# A nanobody against a RelE/StbE family toxin

The surface to keep in mind is mostly helix, with a short stretch of strand alongside. It belongs to our target, a RelE/StbE family addiction module toxin, and it is the face our nanobody binder came to cover.

The target: MFSKKYRLSYLPLFYEDLDEKVTYIAEKLKNPKAANDLLDKVESAIMERLPVAESFEPYHSVRERRYSYYRIYVDNYIIYYVVIDDDPNDLVMEVRRFLYNGQNRDNMV

The starting binder: DVQLQASGGGSVQAGGSLRLSCVASQNGHMYWGKGWYRQVPGSQRERVALIFVLVIHGAGSVEGRFTISRDNAKNSIYLQMNNLKPEDSAVYYCRALFEYGYWGQGTQVTVSS

The predicted pose of the binder on its target:
């Protein structure tokens, strides 16, 4: 069975989202260990999803979108990504946002 | 792929200082977070300092002795290491967060008592 291969890409907003959460945990909550653990979990979750980026149910946003969004759950957070397949020889898993779970985040993705 | 090259290691006496440099081989995304890591042979790598694109964090500082900084014009980050101790001896690496890839050779820091 052949599997698709995806190139990994990240939006600047993903790094800004992650920075905000990591900073809050490390500095406001005084818990640098938990902040580092979160970073490790996020990286692991993205790497584990990469070979199977399209094997999960897409997230259906209320907004019109060119690409379907997908979600990865990490603790109380959600990583949002899309798969860009405009070129069948260059499939991209593009990681876009890192937001709190349980809030209405449709406006942010 | 962005390759990061660490340099500036060397031998110093305990209590001394070193400044490590890390230069990206390509003008990649200025938004990428970057970290310094170290590894003693036979141990797992550990992250000792972290800087994001928009905010400079002291997270991962070893007892406040290490300070990370950035020069966007040179696409470089730095690690200022003060009051070095023999247990800081390791190979030091820099790496962009969430990058697949080769760690490179790193730069050796050796602190003698």

Both chains are numbered sequentially, with no antibody numbering scheme. Every structure and outcome here was computed, and none was measured. Each mutant was made from, and compared with, the best design so far, which I'll call the working design. At the outset that was the starting binder, which had no reliable modelled position on the target.

## Around the binder's loops

The Phe98→Tyr mutant was predicted to bind less avidly than the working design. The edit added a hydroxyl to a CDR3 ring, but neither version docked convincingly, so there were no contacts to explain the loss.

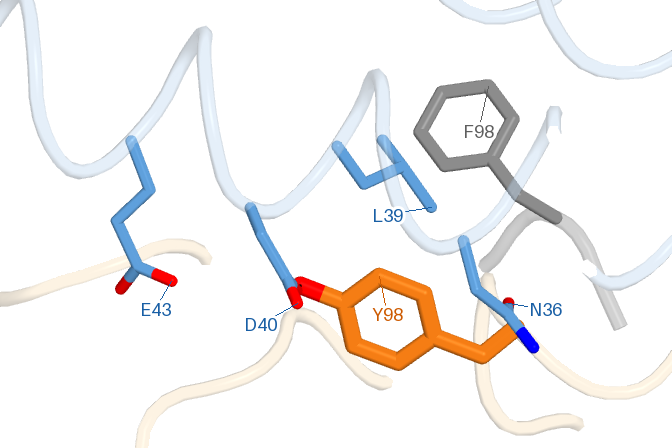
Phe98→Tyr near target Asn36, Leu39, Asp40 and Glu43, with the old binder overlaid on the new pose, the old side chain gray, the new orange and the target's residues blue. Each close-up shows one of several predicted models, with close polar atoms joined by dashes; the text counts only contacts that most of the models share.

Next door, Leu97→Met was predicted to be roughly neutral for binding. One hydrophobic side chain replaced another, the placement stayed uncertain, and the edit was not kept.

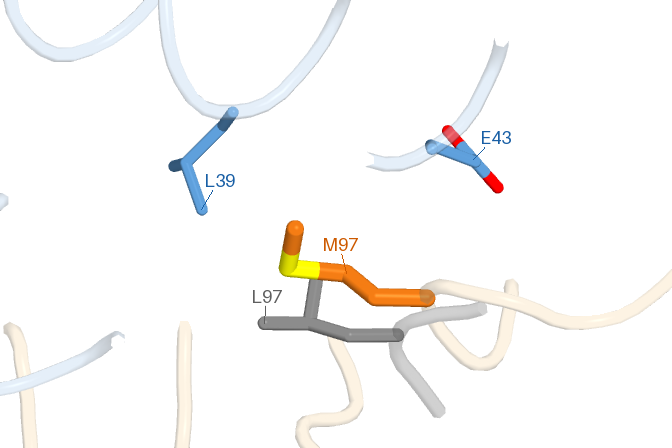
Leu97→Met, with target Leu39 and Glu43.

The modelled complex suggested that Leu50→Phe, in CDR2, left binding about unchanged. The mutant did find a pose, with its new ring against the target's Val22 and Leu39. That hydrophobic contact brought no clear advantage, and leucine stayed.

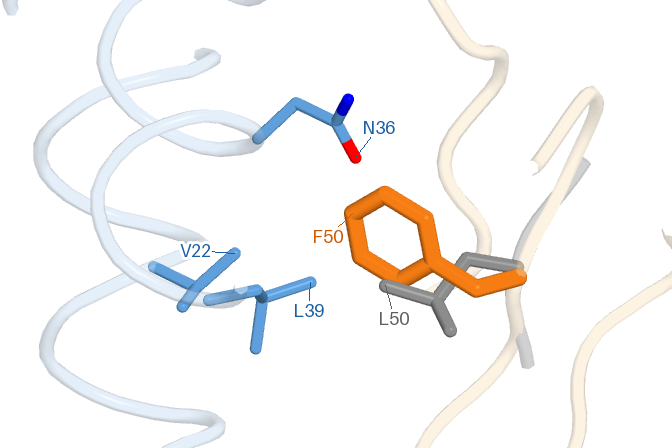
Leu50→Phe, with target Val22, Asn36 and Leu39.

Versus the working design, the Tyr100→Met mutant was expected to be about an equally good binder. This one also docked, laying its flexible CDR3 methionine against the target's nonpolar Leu8, Met47 and Leu50. With no gain to show for it, tyrosine remained.

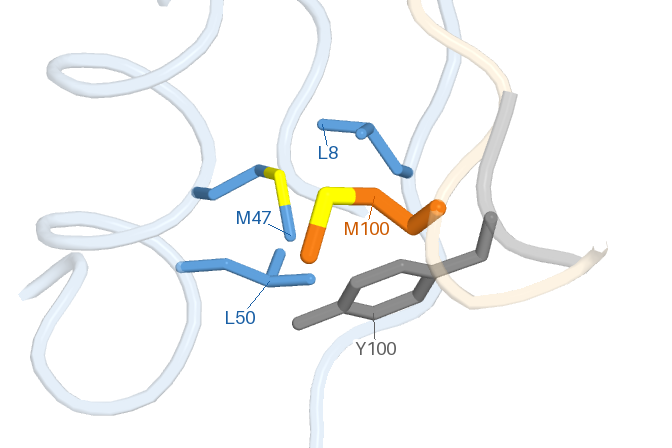
Tyr100→Met, with target Leu8, Met47 and Leu50.

With Gly33→Leu/Ala59→Tyr/Leu97→Val in place, the binder was predicted to hold the target more loosely. These edits added bulk to CDR1 and CDR2 and trimmed CDR3. No dependable pose emerged, and I can't assign the loss to any one of them.

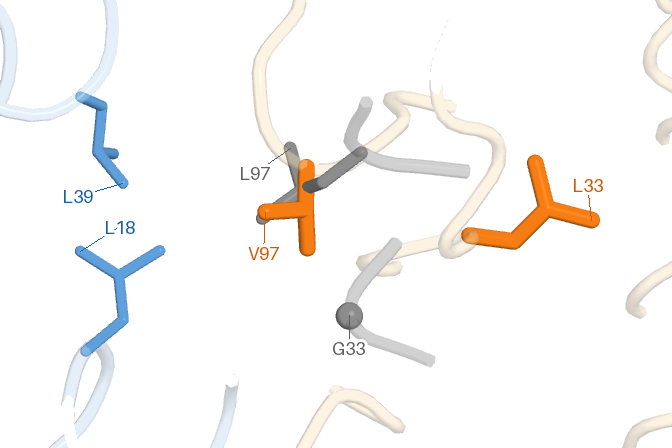
Leu97→Val and Gly33→Leu, with target Leu18 and Leu39.

The Val55→Ile mutant was expected to bind much as the working design did. An extra carbon in CDR2 left the docking unresolved, so valine stayed.

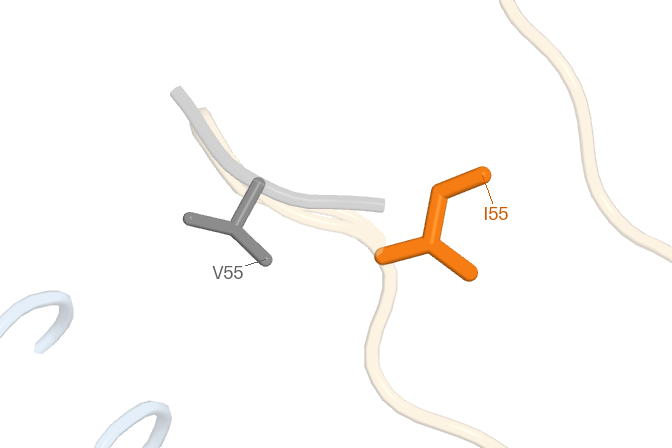
Val55→Ile, with the old binder overlaid on the new pose and no target residue near enough to draw.

Applied together, Gly33→Met/Phe52→Asn/Gly58→His were predicted to be detrimental to binding. Two flexible glycines gained side chains, and a CDR2 ring became a small polar amide. Without a trustworthy pose, the cause remained open.

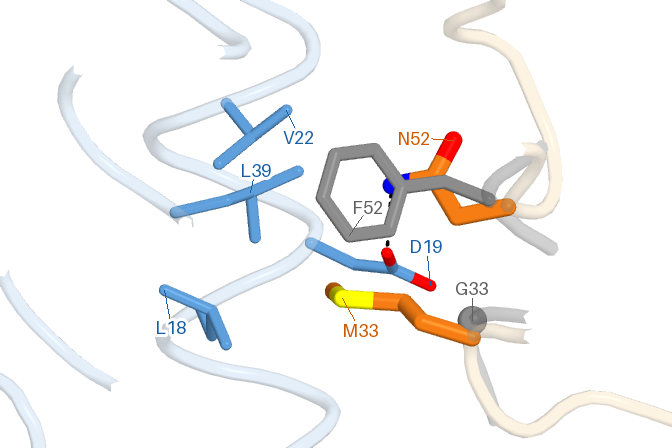
Phe52→Asn and Gly33→Met in an overlay, with target Leu18, Asp19, Val22 and Leu39.

Modelling suggested that Phe52→Leu/Leu97→Lys/Phe98→Gly loosened binding. The combination removed two aromatic rings and introduced a positive charge, but it gave no settled complex in which to tell those effects apart. The starting binder was still the working design.

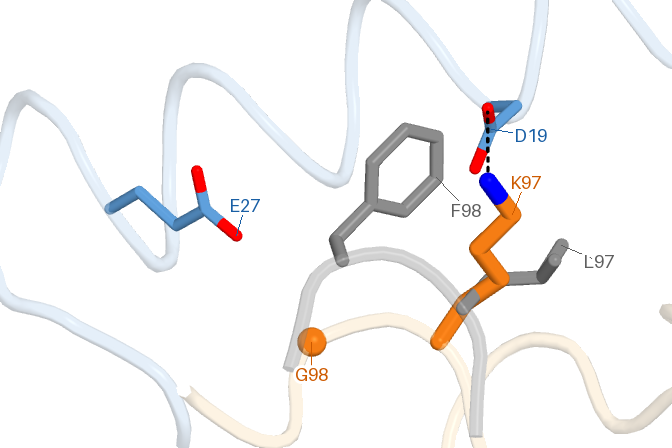
Phe98→Gly and Leu97→Lys in an overlay, with target Asp19 and Glu27.

## CDR2 and CDR3 against the helices

Versus the working design, the His57→Phe mutant was predicted to be the stronger binder by far. Where the histidine version had no reliable placement, the new CDR2 phenylalanine nestled among the target's Val22, Pro32, Ala35, Asn36 and Leu39. That patch is largely nonpolar, so it plausibly suited a hydrophobic ring better than a polar imidazole. This became the working design.

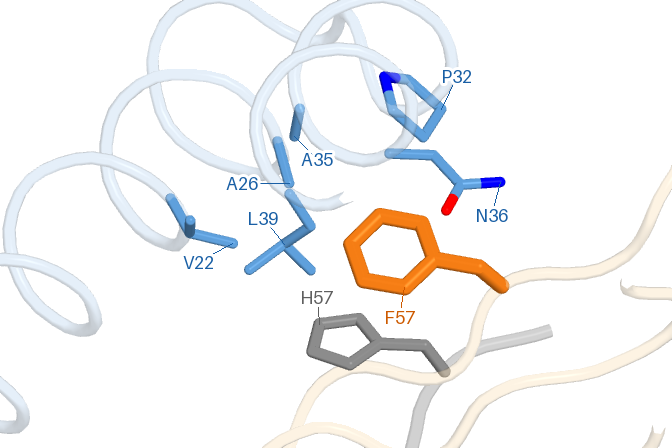
His57→Phe in an overlay, with target Val22, Ala26, Pro32, Ala35, Asn36 and Leu39.

With Phe98→Gly introduced, the binder was predicted to bind far more loosely. The binder's Phe98 had rested against the target's Tyr10, Leu18, Leu39, Val42, Glu43 and Ile46, while its backbone hydrogen-bonded to Tyr10 and Glu43. With glycine, the complex no longer had a dependable pose. Glycine can still make backbone bonds, so I infer that the ring anchored the loop. A mostly hydrophobic seat might also explain why tyrosine's hydroxyl had fared poorly.

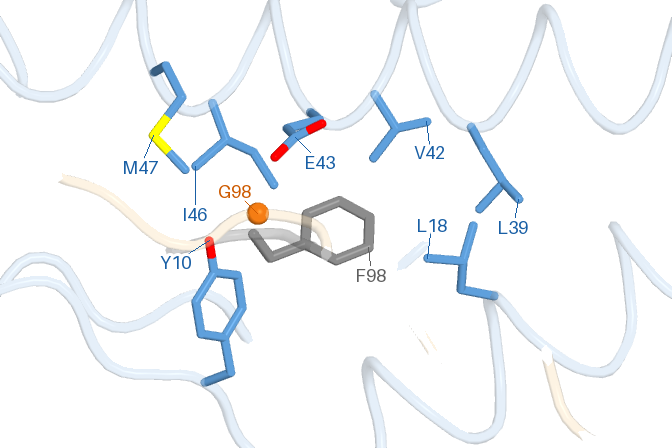
Phe98→Gly in an overlay, with target Tyr10, Leu18, Leu39, Val42, Glu43 and Ile46.

The Val55→Pro mutant was expected to bind less avidly than the working design. Valine had only grazed the target's Thr23, Ala26 and Glu27, and proline made no lasting contact. Yet the pose shifted. The binder's Phe52, Val53 and Phe57 lost the target's Val22, Asp19 and Pro32, respectively. New contacts, from the binder's Arg47 and Leu50 to target Leu39 and from its Phe57 backbone to target Asn36, apparently did not compensate. Since isoleucine had been tolerated, proline's constrained backbone may have distorted CDR2.

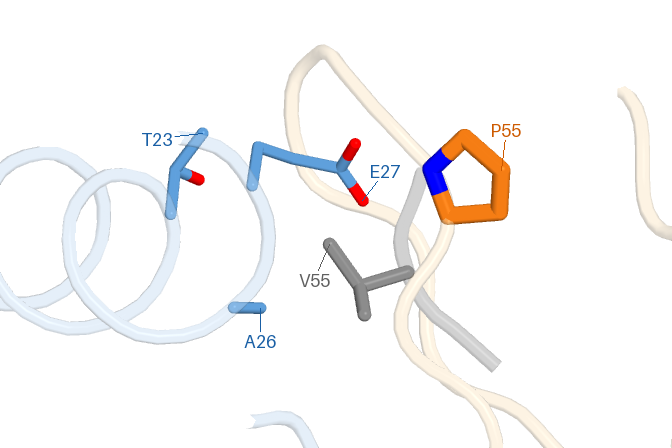
Val55→Pro, with target Thr23, Ala26 and Glu27.

Applied to this binder, Phe52→Met was predicted to be detrimental to binding. The CDR2 ring had spanned the target's Leu18, Asp19, Val22 and Leu39, whereas methionine kept only Asp19. The binder gained contacts with target Pro12, Thr23 and Ala26, but its Val53 left Asp19, and its Phe98 lost Ile46 and the backbone bond to Glu43. A slender chain probably could not fill the space of a broad ring. The working design stood.

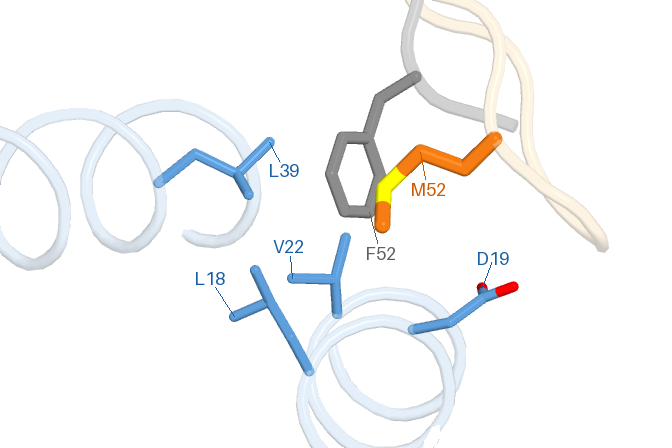
Phe52→Met, with target Leu18, Asp19, Val22 and Leu39.

The modelled complex suggested that Arg95→Asn loosened binding. This CDR3 arginine had just brushed the target's Glu43, and asparagine had no consistent contact. The pose moved, costing the binder's Phe52, Val53 and Phe57 the same contacts as in the proline mutant, while it gained others at target Pro12, Tyr15 and Leu39. Positive charge near a glutamate may have helped orient the binder, though so faint a contact explains little. Arginine stayed.

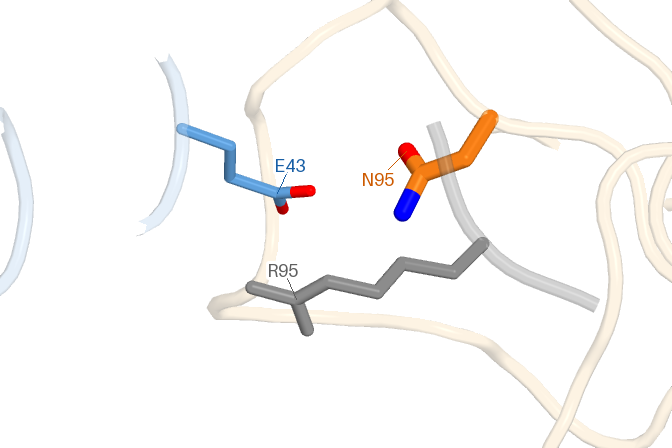
Arg95→Asn, with target Glu43.

## The surface around the target's Tyr15 and Asp19

Versus the working design, the Trp32→Asn mutant was expected to be about an equally good binder. The CDR1 tryptophan had leaned on the target's Tyr15, which asparagine scarcely reached. That ring contact therefore seemed dispensable, but the edit offered no gain and was not kept.

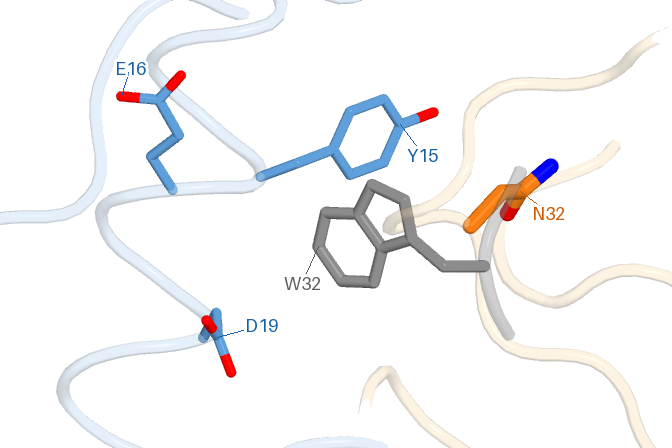
Trp32→Asn, with target Tyr15, Glu16 and Asp19.

With Phe52→Trp in place, the binder was predicted to bind more tightly. Tryptophan kept phenylalanine's contacts with the target's Leu18, Asp19, Val22 and Leu39 and added a hydrogen bond to Asp19, although the binder's Val53 lost touch with that aspartate. An indole offers both a broad hydrophobic face and an NH donor, which likely suited a greasy patch with an acidic edge. This became the working design.

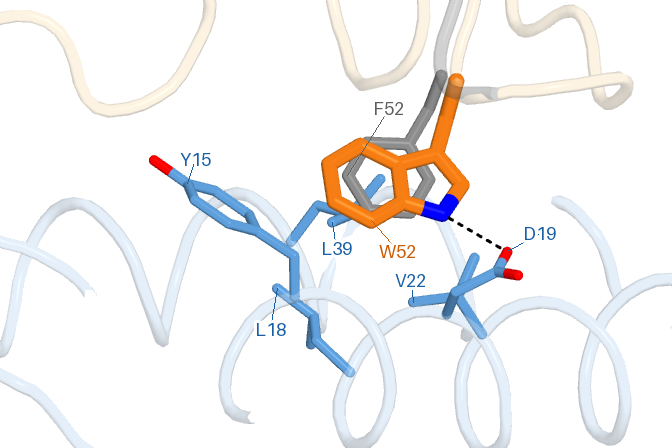
Phe52→Trp, with target Tyr15, Leu18, Asp19, Val22 and Leu39.

The Trp32→Tyr/Gly58→Tyr/Leu97→Met mutant was expected to bind more avidly than the working design. In that design, the binder's Trp32 had touched the target's Tyr15, Glu16 and Asp19, and tyrosine kept only Tyr15. The binder's Gly58 had skimmed target Asn36, while Tyr58 found no stable partner. Its Met97 lay on target Leu39 and Glu43, as leucine had, and its Val53 regained Asp19.

These contacts did not clearly explain the gain, and no single edit can take the credit; Leu97→Met alone had been about neutral in the starting binder. All three were carried forward.

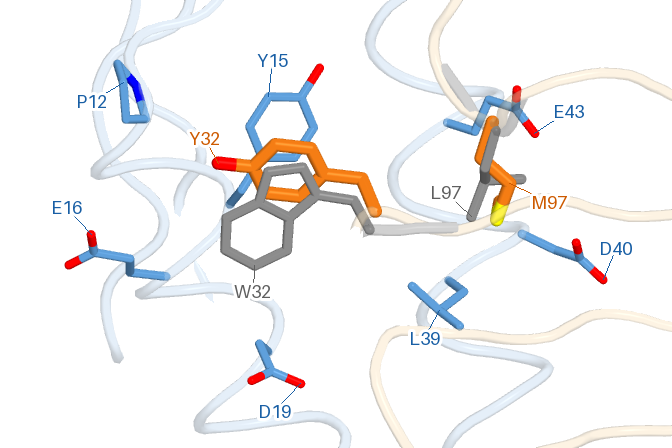
Trp32→Tyr and Leu97→Met, with target Tyr15, Glu16, Asp19, Leu39 and Glu43.

## The whole interface

That mutant was the best design overall, carrying Trp32→Tyr/Phe52→Trp/His57→Phe/Gly58→Tyr/Leu97→Met. It was predicted to bind far better than the starting binder, though confidence in its modelled interface was only moderate.

The final binder: DVQLQASGGGSVQAGGSLRLSCVASQNGHMYYGKGWYRQVPGSQRERVALIWVLVIFYAGSVEGRFTISRDNAKNSIYLQMNNLKPEDSAVYYCRAMFEYGYWGQGTQVTVSS

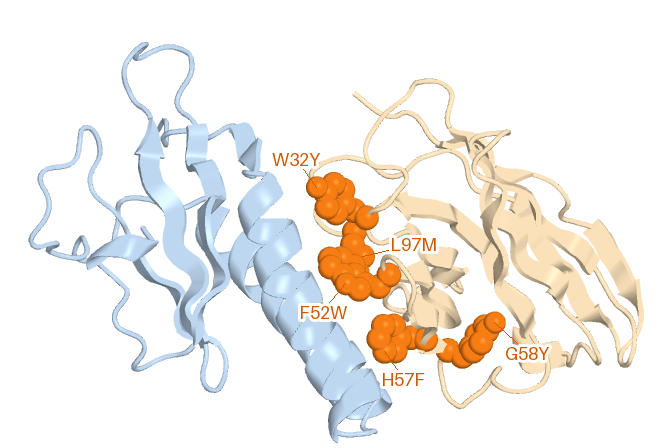
The whole final complex, with the target pale blue, the binder pale orange and the side chains that differ from the start as orange spheres.

So what did this target want? The predictions favored three aromatic anchors on the binder: phenylalanine at 57 for the nonpolar patch around target Val22, Pro32 and Ala35; phenylalanine at 98 among target Tyr10, Leu18, Val42 and Ile46; and tryptophan at 52, covering target Leu18, Val22 and Leu39 while hydrogen-bonding to Asp19.

Around them, the binder's Met97 and Tyr100 covered further hydrophobic surface, and its framework Arg47 made a hydrogen bond to target Asn36 and a salt bridge to Asp40, a role no mutant tested. Binder positions 32, 50, 97 and 100 tolerated the single edits tried there.

The predictions argued against histidine at 57, methionine at 52, and glycine or tyrosine at 98. They also favored keeping Arg95 and avoiding proline at 55, where even lightly touching residues seemed to help hold the anchors in place.